Biochemist: The target is an AraC-type DNA-binding domain-containing protein from Shewanella, with the sequence: MLFSHTLQIVGAQEKAPFHCHNSAQLVYVHIGCQVIYTRTNSILALAGQLIWLPPNVEHKAEGLKHSTLSLMYSTDADMMNLGDSICSLELTPLIIQIMSMKKNGLLPHDSQAQLHYDWVLKDQIARTSPSASMMASKGELDRRLLPVINALTKVPNIKIQLDEYAETCGASTRTLNRLFKQHFQCSFRDVRSRVVMEKAKQLQRDGQKATQIAFELGYASLSAYSAAFHAYRRTTDETLA

The starting minibinder is: MSEIFSIEYEKDFSEEGLEEYLEKLKKEFPEQYNEQAEELLRNKFRKLKELGVEPEEAKRVAVDYAFIWLIYVQ

Co-folded model of the target and the binder:
């Protein structure tokens, strides 16, 4: 086994304290949403995302929603070096399928077969690039962002507007946009687009037709969806190539 | 019918059921097991119970959670 893997369940607002370990760690979010804090920054981990935690970096986690996670720890010091900073990783279809098989208990039980899947997983991860998306500034995430983040992660939809959440969040639209830029280095619209497009990638891998995907994600037309999706894939595929 | 669920839930979340897992933990990992491991397991199991997680899954998750802290965390 190249990875020690455990499937974990975390409640909303459940916190783990600051800690570190010698093993590198990967966190895959199957369901829900996590914030992972280091001493210097934080990252919002959405469903369908894989997070790299370098060895010996102090971190803590907070569940924003009821979540199901795969936590993986490297069993070998030489396994991977994906950099010295916490980051999200771009995924391949094969990474996602292996993670699904681990969650659902569908991998072979014998140790040799498990090792083969772990080697494939390692190879696929090594071919991805760190994503700068969703990296937040210093400190804990401002909790006024949680109602809109929870809405986006529950039902991803391009029609979600920030002004619909201003009262619930307890802040003006202008303040909420400032907080998004402060924490994520991008606007709410950019965060929304990324959440929606990552869901689109999942639905496409599940075999759904583009017309169904466009409707589910709230696009006004197939043309609008297709343009957005191809632009998104071009950016992510260029980094993976 | 609700009596059946109550019996199974109580049996799986009973203090005796938790103690069985604690004894298994002590036997399989005698050098790592300590009062901190018991506290982590008990606290996590309680949280999972509050979330309505199925008893057998709650036991597995709580045991794994405690082992993460004992094996990997410094």
């Amino acid at each position: 086994m190249l990875f020690s893997h455990t499937l974990q369940i975390v409640g909303a607002q459940e916190k783990a304290p600051f800690h570190c370990h010698n093993s590198a760690q990967l966190v895959y979010v199957h369901i829900g949403c996590q914030v992972i804090y280091t001493r210097t920054n934080s990252i919002l981990a959405l469903a369908g995302q894989l997070i790299w935690l370098p060895p010996n970096v102090e971190h803590k986690a907070e569940g924003l929603k009821h979540s199901t996670l795969s936590l993986m720890y490297s069993t070998d010091a030489d396994m991977m070096n994906l950099g010295d900073s916490i980051c999200s990783l771009e995924l391949t279809p094969l990474i996602i399928q292996i993670m699904s098989m681990k969650k659902n208990g569908l991998l072979p039980h014998d140790s040799q077969a498990q090792l083969h899947y772990d080697w494939v997983l390692k190879d696929q991860i090594a071919r991805t690039s760190p994503s700068a998306s969703m990296m937040a500034s210093k400190g804990e995430l401002d909790r006024r962002l949680l109602p809109v983040i929870n809405a986006l992660t529950k039902v991803p939809n391009i029609k979600i507007q920030l002004d619909e959440y201003a009262e619930t969040c307890g802040a003006s639209t202008r303040t909420l946009n400032r907080l998004f830029k402060q924490h994520f280095q991008c606007s709410f619209r950019d965060v929304r687009s990324r959440v929606v497009m990552e869901k689109a990638k999942q639905l496409q891998r599940d075999g759904q037709k583009a017309t169904q995907i466009a409707f589910e994600l709230g696009y006004a037309s197939l043309s609008a969806y297709s343009a957005a999706f191809h632009a998104y894939r071009r950016t992510t595929d260029e980094t993976l190539a | 019918m609700s009596e059946i669920f109550s019996i199974e839930y109580e049996k799986d979340f009973s203090e005796e059921g938790l103690e069985e897992y604690l004894e298994k933990l002590k036997k399989e990992f005698p050098e790592q097991y300590n009062e901190q491991a018991e506290e982590l397991l008990r606290n996590k199991f309680r949280k999972l119970k509050e979330l309505g997680v199925e008893p057998e899954e709650a036991k597995r998750v709580a045991v794994d959670y405690a082992f993460i802290w004992l094996i990997y965390v410094q």

Structural biologist: All structures and binding effects discussed here are model predictions, not experimental findings.

Biochemist: The first variant combines K47N in the binder's second helix with R60F in its third. What do the original residues do?

Structural biologist: K47 lies against target E14, and R60 hydrogen-bonds to the backbone of target L7. The pair is predicted to destabilize the complex, and no reliable pose emerges. Asparagine gives up a positive charge near a glutamate, and phenylalanine cannot donate that hydrogen bond, so either could contribute. The starting design remains our template.

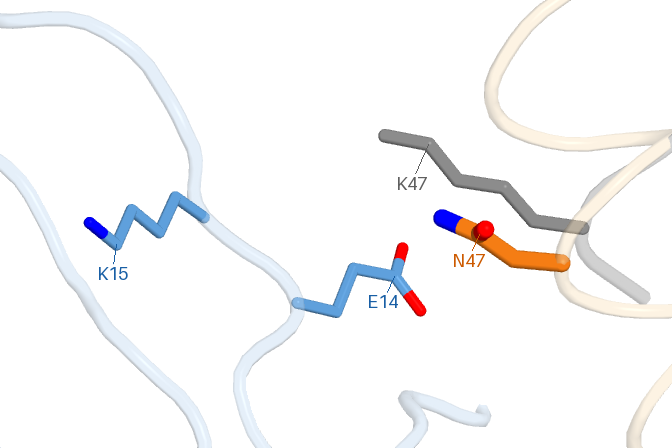
K47N near target E14 and K15, with the old side chain gray, the new one orange and target residues blue. The close-ups each come from a single predicted structure, whose polar contacts are dashed; the text follows the consensus of the predictions, so the two can differ.

Biochemist: What about R60S with V61L?

Structural biologist: V61, next to R60, touches target Q8 and I9 and makes a backbone hydrogen bond to Q8. Predicted affinity decreases sharply, and the binder's placement becomes uncertain. The longer leucine might crowd that close approach to the target strand, though the serine's share is unknown.

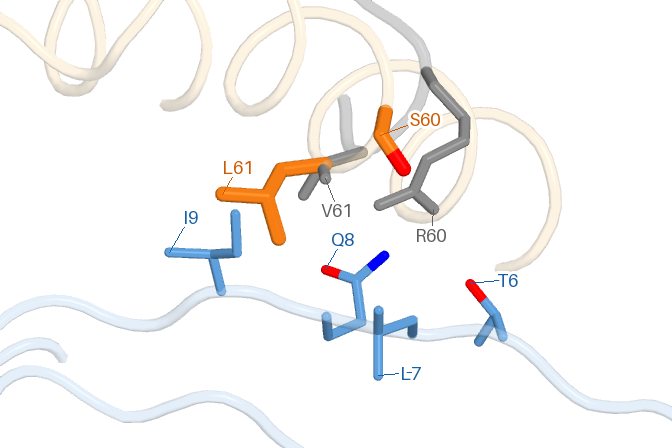
V61L and R60S overlaid on the template's pose, by target T6, L7, Q8 and I9.

Biochemist: Next, R60I comes with W69V.

Structural biologist: Besides the arginine's bond to target L7, this involves a third-helix tryptophan resting on target P17 and H19. The calculation strongly disfavors the variant and settles on no convincing arrangement. Valine probably cannot cover those rings as a broad indole does, but the substitutions are not separated.

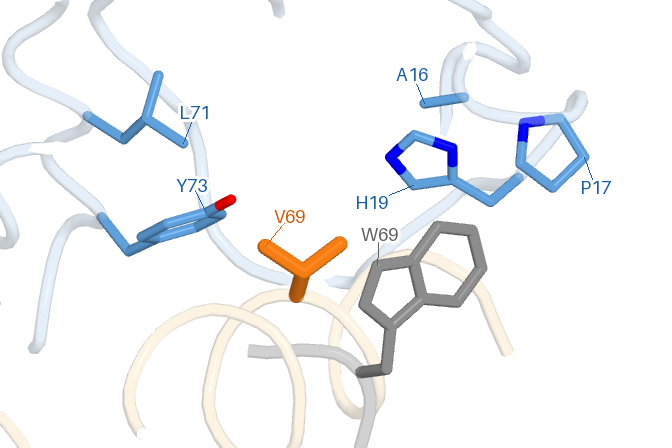
W69V overlaid on the template's pose, by target A16, P17, H19, L71 and Y73.

Biochemist: And L48I with D64L?

Structural biologist: L48, in the second helix, contacts target I9. D64, in the third, sits against target T6 and hydrogen-bonds to it. Together the substitutions are predicted to be very damaging, leaving no dependable model of the interface. Leucine cannot replace the aspartate's polar interaction, and isoleucine's branch near the backbone may fit differently.

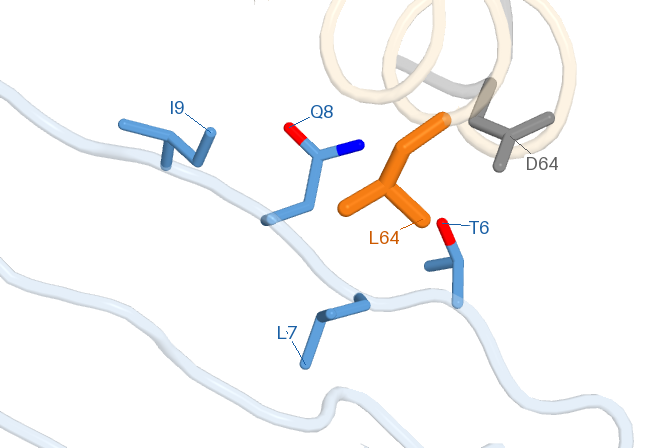
D64L overlaid on the template's pose, by target T6, L7, Q8 and I9.

Biochemist: How does L48R fare alongside Q74H?

Structural biologist: L48 meets target I9, while Q74, the binder's last residue, forms a backbone-to-backbone hydrogen bond with target C20. This variant is predicted to bind much more weakly, and its pose is unresolved. I suspect the charge placed beside a hydrophobic isoleucine, since histidine could in principle keep a backbone bond.

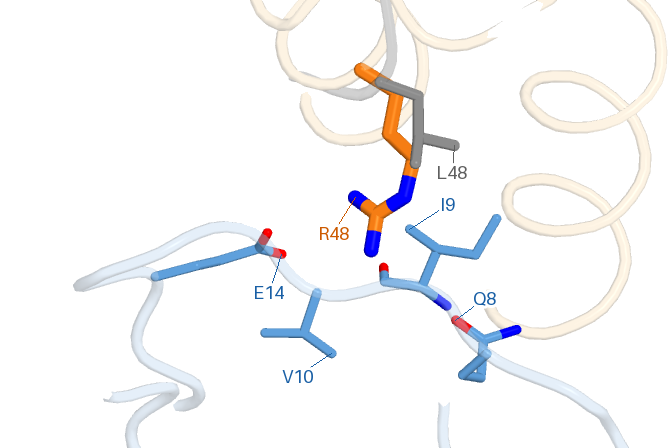
L48R overlaid on the template's pose, by target Q8, I9, V10 and E14.

Biochemist: D64L appears again, now with L51Y.

Structural biologist: L51, in the second helix, lies over target G11, and D64 bonds to target T6. A large drop in affinity is predicted, with no trustworthy pose. Both variants containing D64L fare badly, which suggests that polar character matters there, although a bulky tyrosine against the glycine loop could also be responsible.

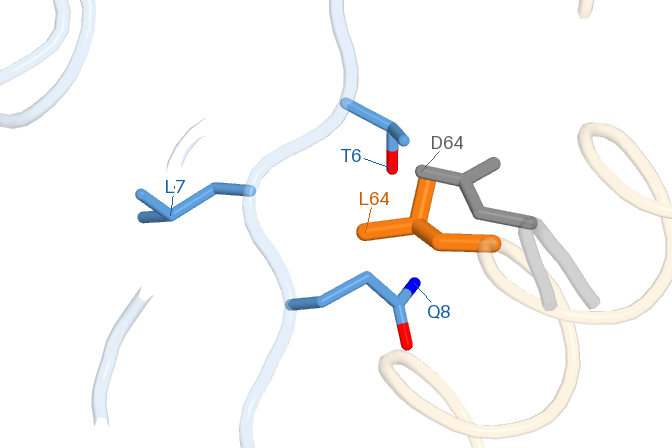
D64L overlaid on the template's pose, by target T6, L7 and Q8.

Biochemist: What happens with L48W and E57Y?

Structural biologist: L48 and the third helix's E57 both touch target I9. The combination is predicted to destabilize the complex severely, and the model cannot place the binder with confidence. Two large aromatics may simply overfill the space around that isoleucine.

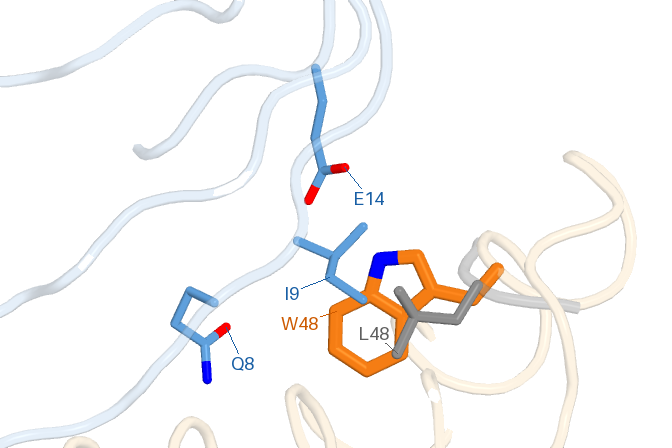
L48W overlaid on the template's pose, by target Q8, I9 and E14.

Biochemist: Then there is K44E with R60V.

Structural biologist: K44, in the second helix, hydrogen-bonds to the backbone of target I9 and forms a salt bridge with target E14; R60 bonds to target L7. The variant is heavily disfavored by the calculation, without a credible pose. Glutamate would replace attraction to E14 with repulsion, a plausible cause, though R60V comes with it.

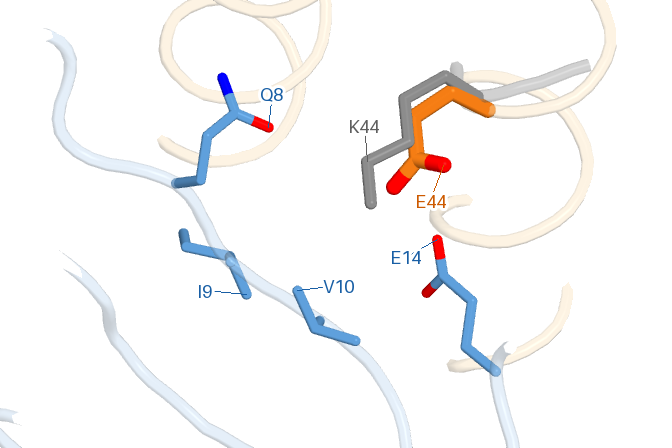
K44E overlaid on the template's pose, by target Q8, I9, V10 and E14.

Biochemist: What does L41I do on its own?

Structural biologist: L41 is in the second helix and has no consistent contact with the target. The substitution is predicted to be advantageous, so this variant becomes the template. I41 makes no lasting contact either, so the interface doesn't explain the gain; it might reflect packing within the binder.

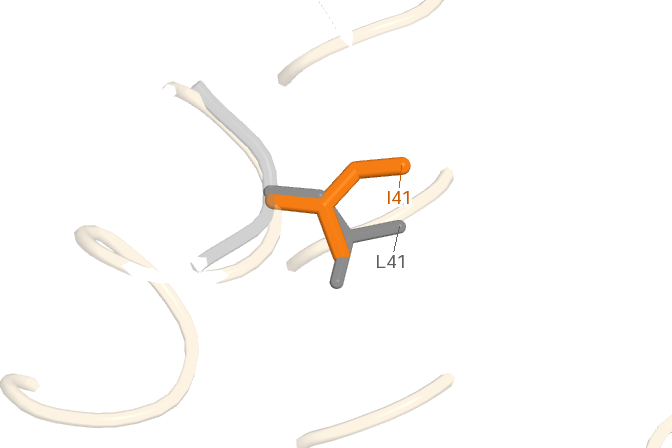
L41I, with no target residue close enough to be drawn.

Biochemist: On that template, what about W69Q?

Structural biologist: It replaces the tryptophan lying on target P17 and H19, and predicted affinity decreases greatly. Q69 finds no stable partner and the binder shifts. D64 also loses its packing against target T6, and binder Y72 its hydrogen bond to target S4. This substitution stands alone, so it is good evidence that the large ring helps seat the whole helix, consistent with the variant containing W69V.

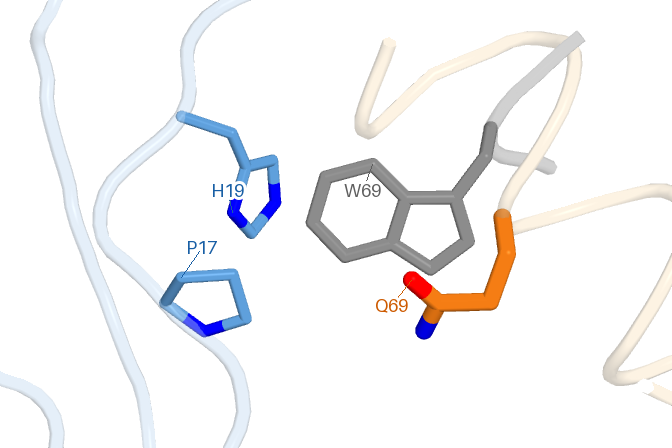
W69Q beside target P17 and H19.

Biochemist: The next variant has E3A and Y72L.

Structural biologist: E3, in the binder's opening loop, has no regular target contact. Y72, late in the third helix, hydrogen-bonds to target S4 and touches target H21, S23 and Y73. The variant is predicted to bind more tightly, and both substitutions enter the template. A3 makes no persistent contact, and L72 keeps only Y73. Elsewhere, L48 loses target I9, and D64 its hydrogen bond to target T6. The contacts don't account for the gain, but the tyrosine's hydroxyl appears dispensable.

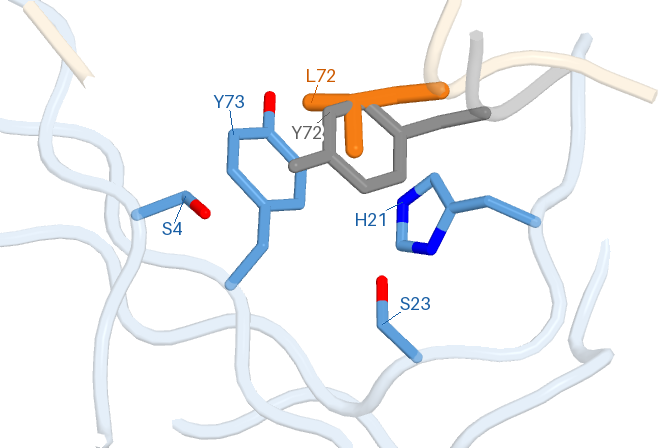
Y72L among target S4, H21, S23 and Y73.

Biochemist: How about Q36V with L51V?

Structural biologist: Q36, in the second helix, only grazes target P17, while L51 now covers target V10 and G11. The pair is predicted to be highly damaging, and no pose is well supported. Valine may be too short to reach that loop, and it is also less suited to helices than either residue it replaces.

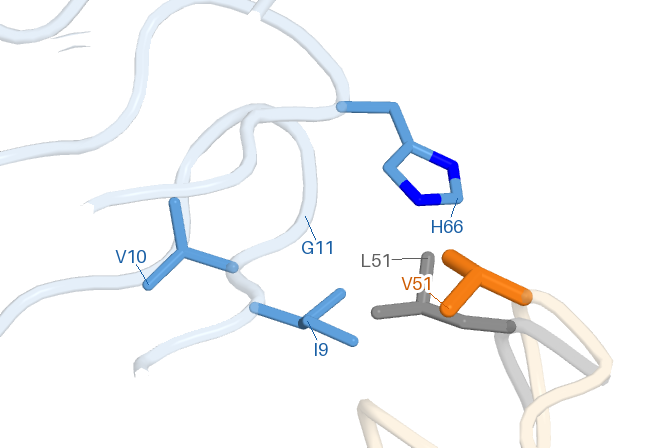
L51V overlaid on the template's pose, by target I9, V10, G11 and H66.

Biochemist: And L51N with R60L?

Structural biologist: L51 has those same loop contacts. In this template, R60 leans on target L7 and hydrogen-bonds to the backbones of target K102 and K103. Predicted affinity falls steeply, with the binding geometry left uncertain. Larger, smaller and polar replacements at 51 all appear in disfavored variants, suggesting that leucine's shape and hydrophobicity suit the site, though none is tested alone.

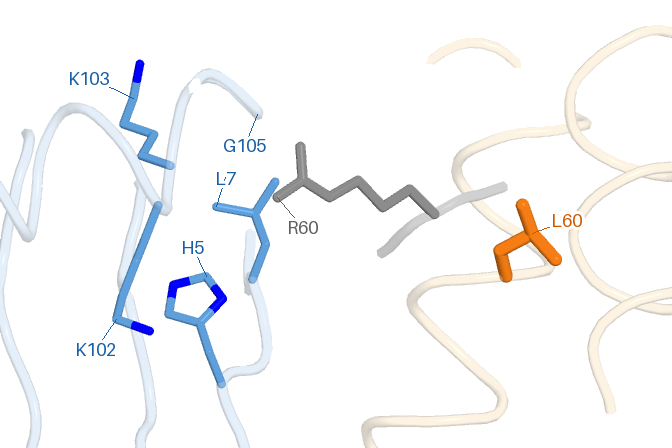
R60L overlaid on the template's pose, by target H5, L7, K102, K103 and G105.

Biochemist: What is the result of K47E with Y65N?

Structural biologist: K47 lies along target E14, and Y65, in the third helix, against target Q8. The variant is predicted to bind far more weakly and yields no reliable complex. Placing an acid beside E14 and removing the ring over Q8 are both plausible penalties.

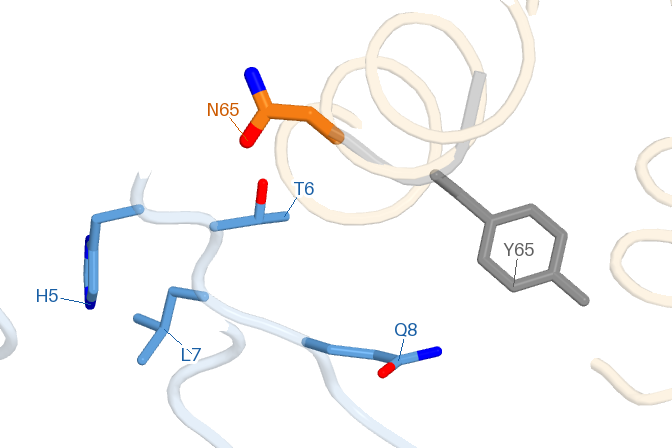
Y65N near target H5, T6, L7 and Q8.

Biochemist: Now take A62L with L72I.

Structural biologist: A62, in the third helix, makes no sustained target contact, and L72 touches target Y73. The pair is predicted to stabilize the complex and is carried into the template. I72 keeps Y73 and adds target H21, while L62 still has no steady partner on the target. Isoleucine may fit between those rings better, or L62 may support the binder's fold; the credit cannot be divided.

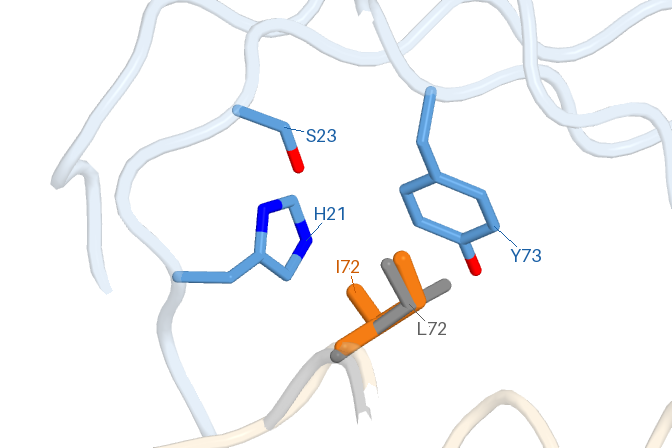
L72I beside target H21, S23 and Y73.

Biochemist: What about R60Y alone?

Structural biologist: Here R60 hydrogen-bonds to the backbones of target K102 and K103. The substitution is predicted to be tolerated, with essentially no change, so the template keeps arginine. Y60 gives up those bonds and rests on target L7, perhaps trading polar contact for comparable packing. That cautions against blaming position 60 for the earlier paired losses, although the residues and templates differ.

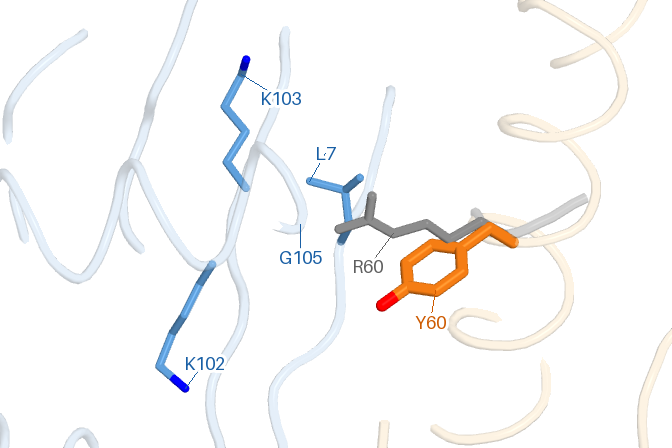
R60Y near target L7, K102, K103 and G105.

Biochemist: M1L and Q74K change the binder's two ends.

Structural biologist: Binder M1 contacts target H5 and pairs with its backbone. Q74 has its backbone bond to target C20 and touches target H21 and N22. Predicted affinity is about the same, and the template stays. L1 loses H5 and merely brushes the target's own M1. K74 retains the backbone bond, lies against C20 and H21, and hydrogen-bonds to target N22 and N56. Gains at one end may offset losses at the other, or neither may matter much.

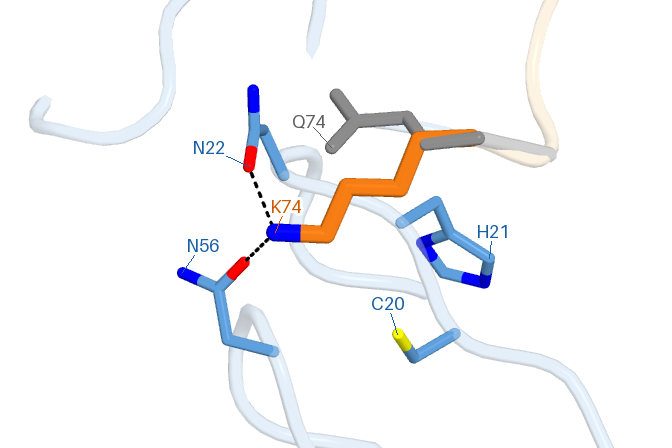
Q74K with target C20, H21, N22 and N56.

Biochemist: And Y65M with I72F?

Structural biologist: Y65 covers target Q8, and I72 meets target H21 and Y73. This variant is disfavored by the calculation and is not kept. M65 hardly reaches Q8, while F72 keeps Y73 but exchanges H21 for target S4. D64 regains its hydrogen bond to target T6 but loses one to the backbone of target L7. Binder V61 loses its packing on Q8, and binder F67 its contact with S4. The helix seems to sit less snugly along the strand, which either substitution could cause.

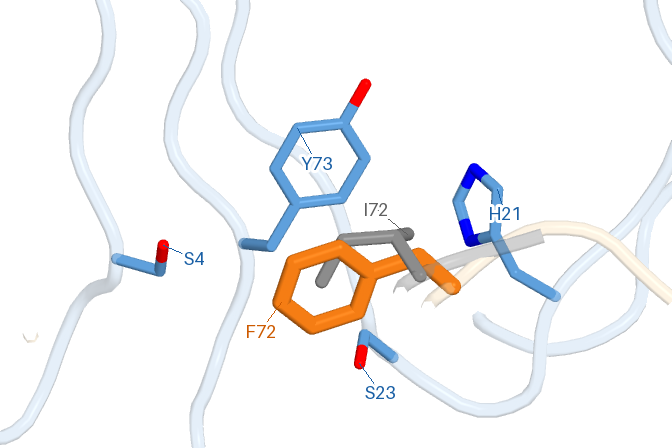
I72F among target S4, H21, S23 and Y73.

Biochemist: Which design comes out best overall?

Structural biologist: The template carrying E3A, L41I, A62L and Y72I. It is predicted to bind much more tightly than the starting design, with a confidently modelled interface, although only position 72 among these consistently touches the target. Its sequence is: MSAIFSIEYEKDFSEEGLEEYLEKLKKEFPEQYNEQAEELIRNKFRKLKELGVEPEEAKRVLVDYAFIWLIIVQ

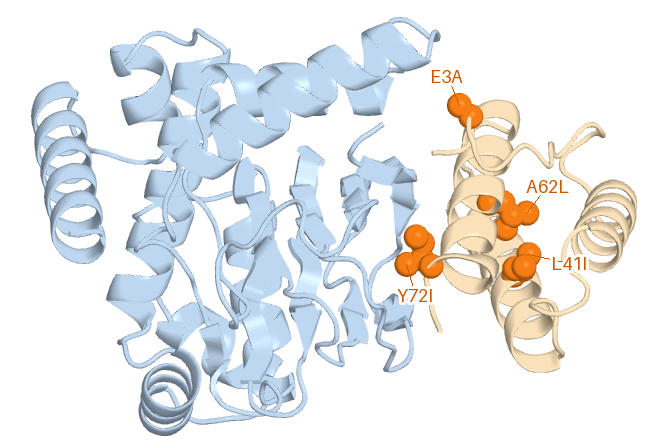
The final complex, with the target pale blue, the binder pale orange and side chains that differ from the start as orange spheres.

Biochemist: So what does this target want from a binder?

Structural biologist: The predictions favor a helix laid closely along the target strand from S4 to I9. Binder V61 offers a compact side chain and a backbone bond to Q8, D64 a polar group near T6 and L7, and Y65 a ring over Q8, with F67 and I68 adding hydrophobic cover. The clearest requirement is a large ring at binder 69, here tryptophan, against target P17 and H19. Aliphatic residues at binder 72 feature in improved variants, with isoleucine reaching target H21 and Y73. Binder 60 accepts arginine or tyrosine, and binder 74 keeps its backbone bond to target C20 as glutamine or lysine.

On the second helix, the predictions favor lysines at 44 and 47 near target E14, and leucines at 48 and 51 near target I9 to G11. They argue against shrinking W69 and, less certainly because those substitutions come in pairs, against acids facing E14, bulk or positive charge crowding I9, leucine at 64 and loss of the ring at 65. Positions outside the interface deserve attention too, since L41I improves predicted binding without any steady target contact.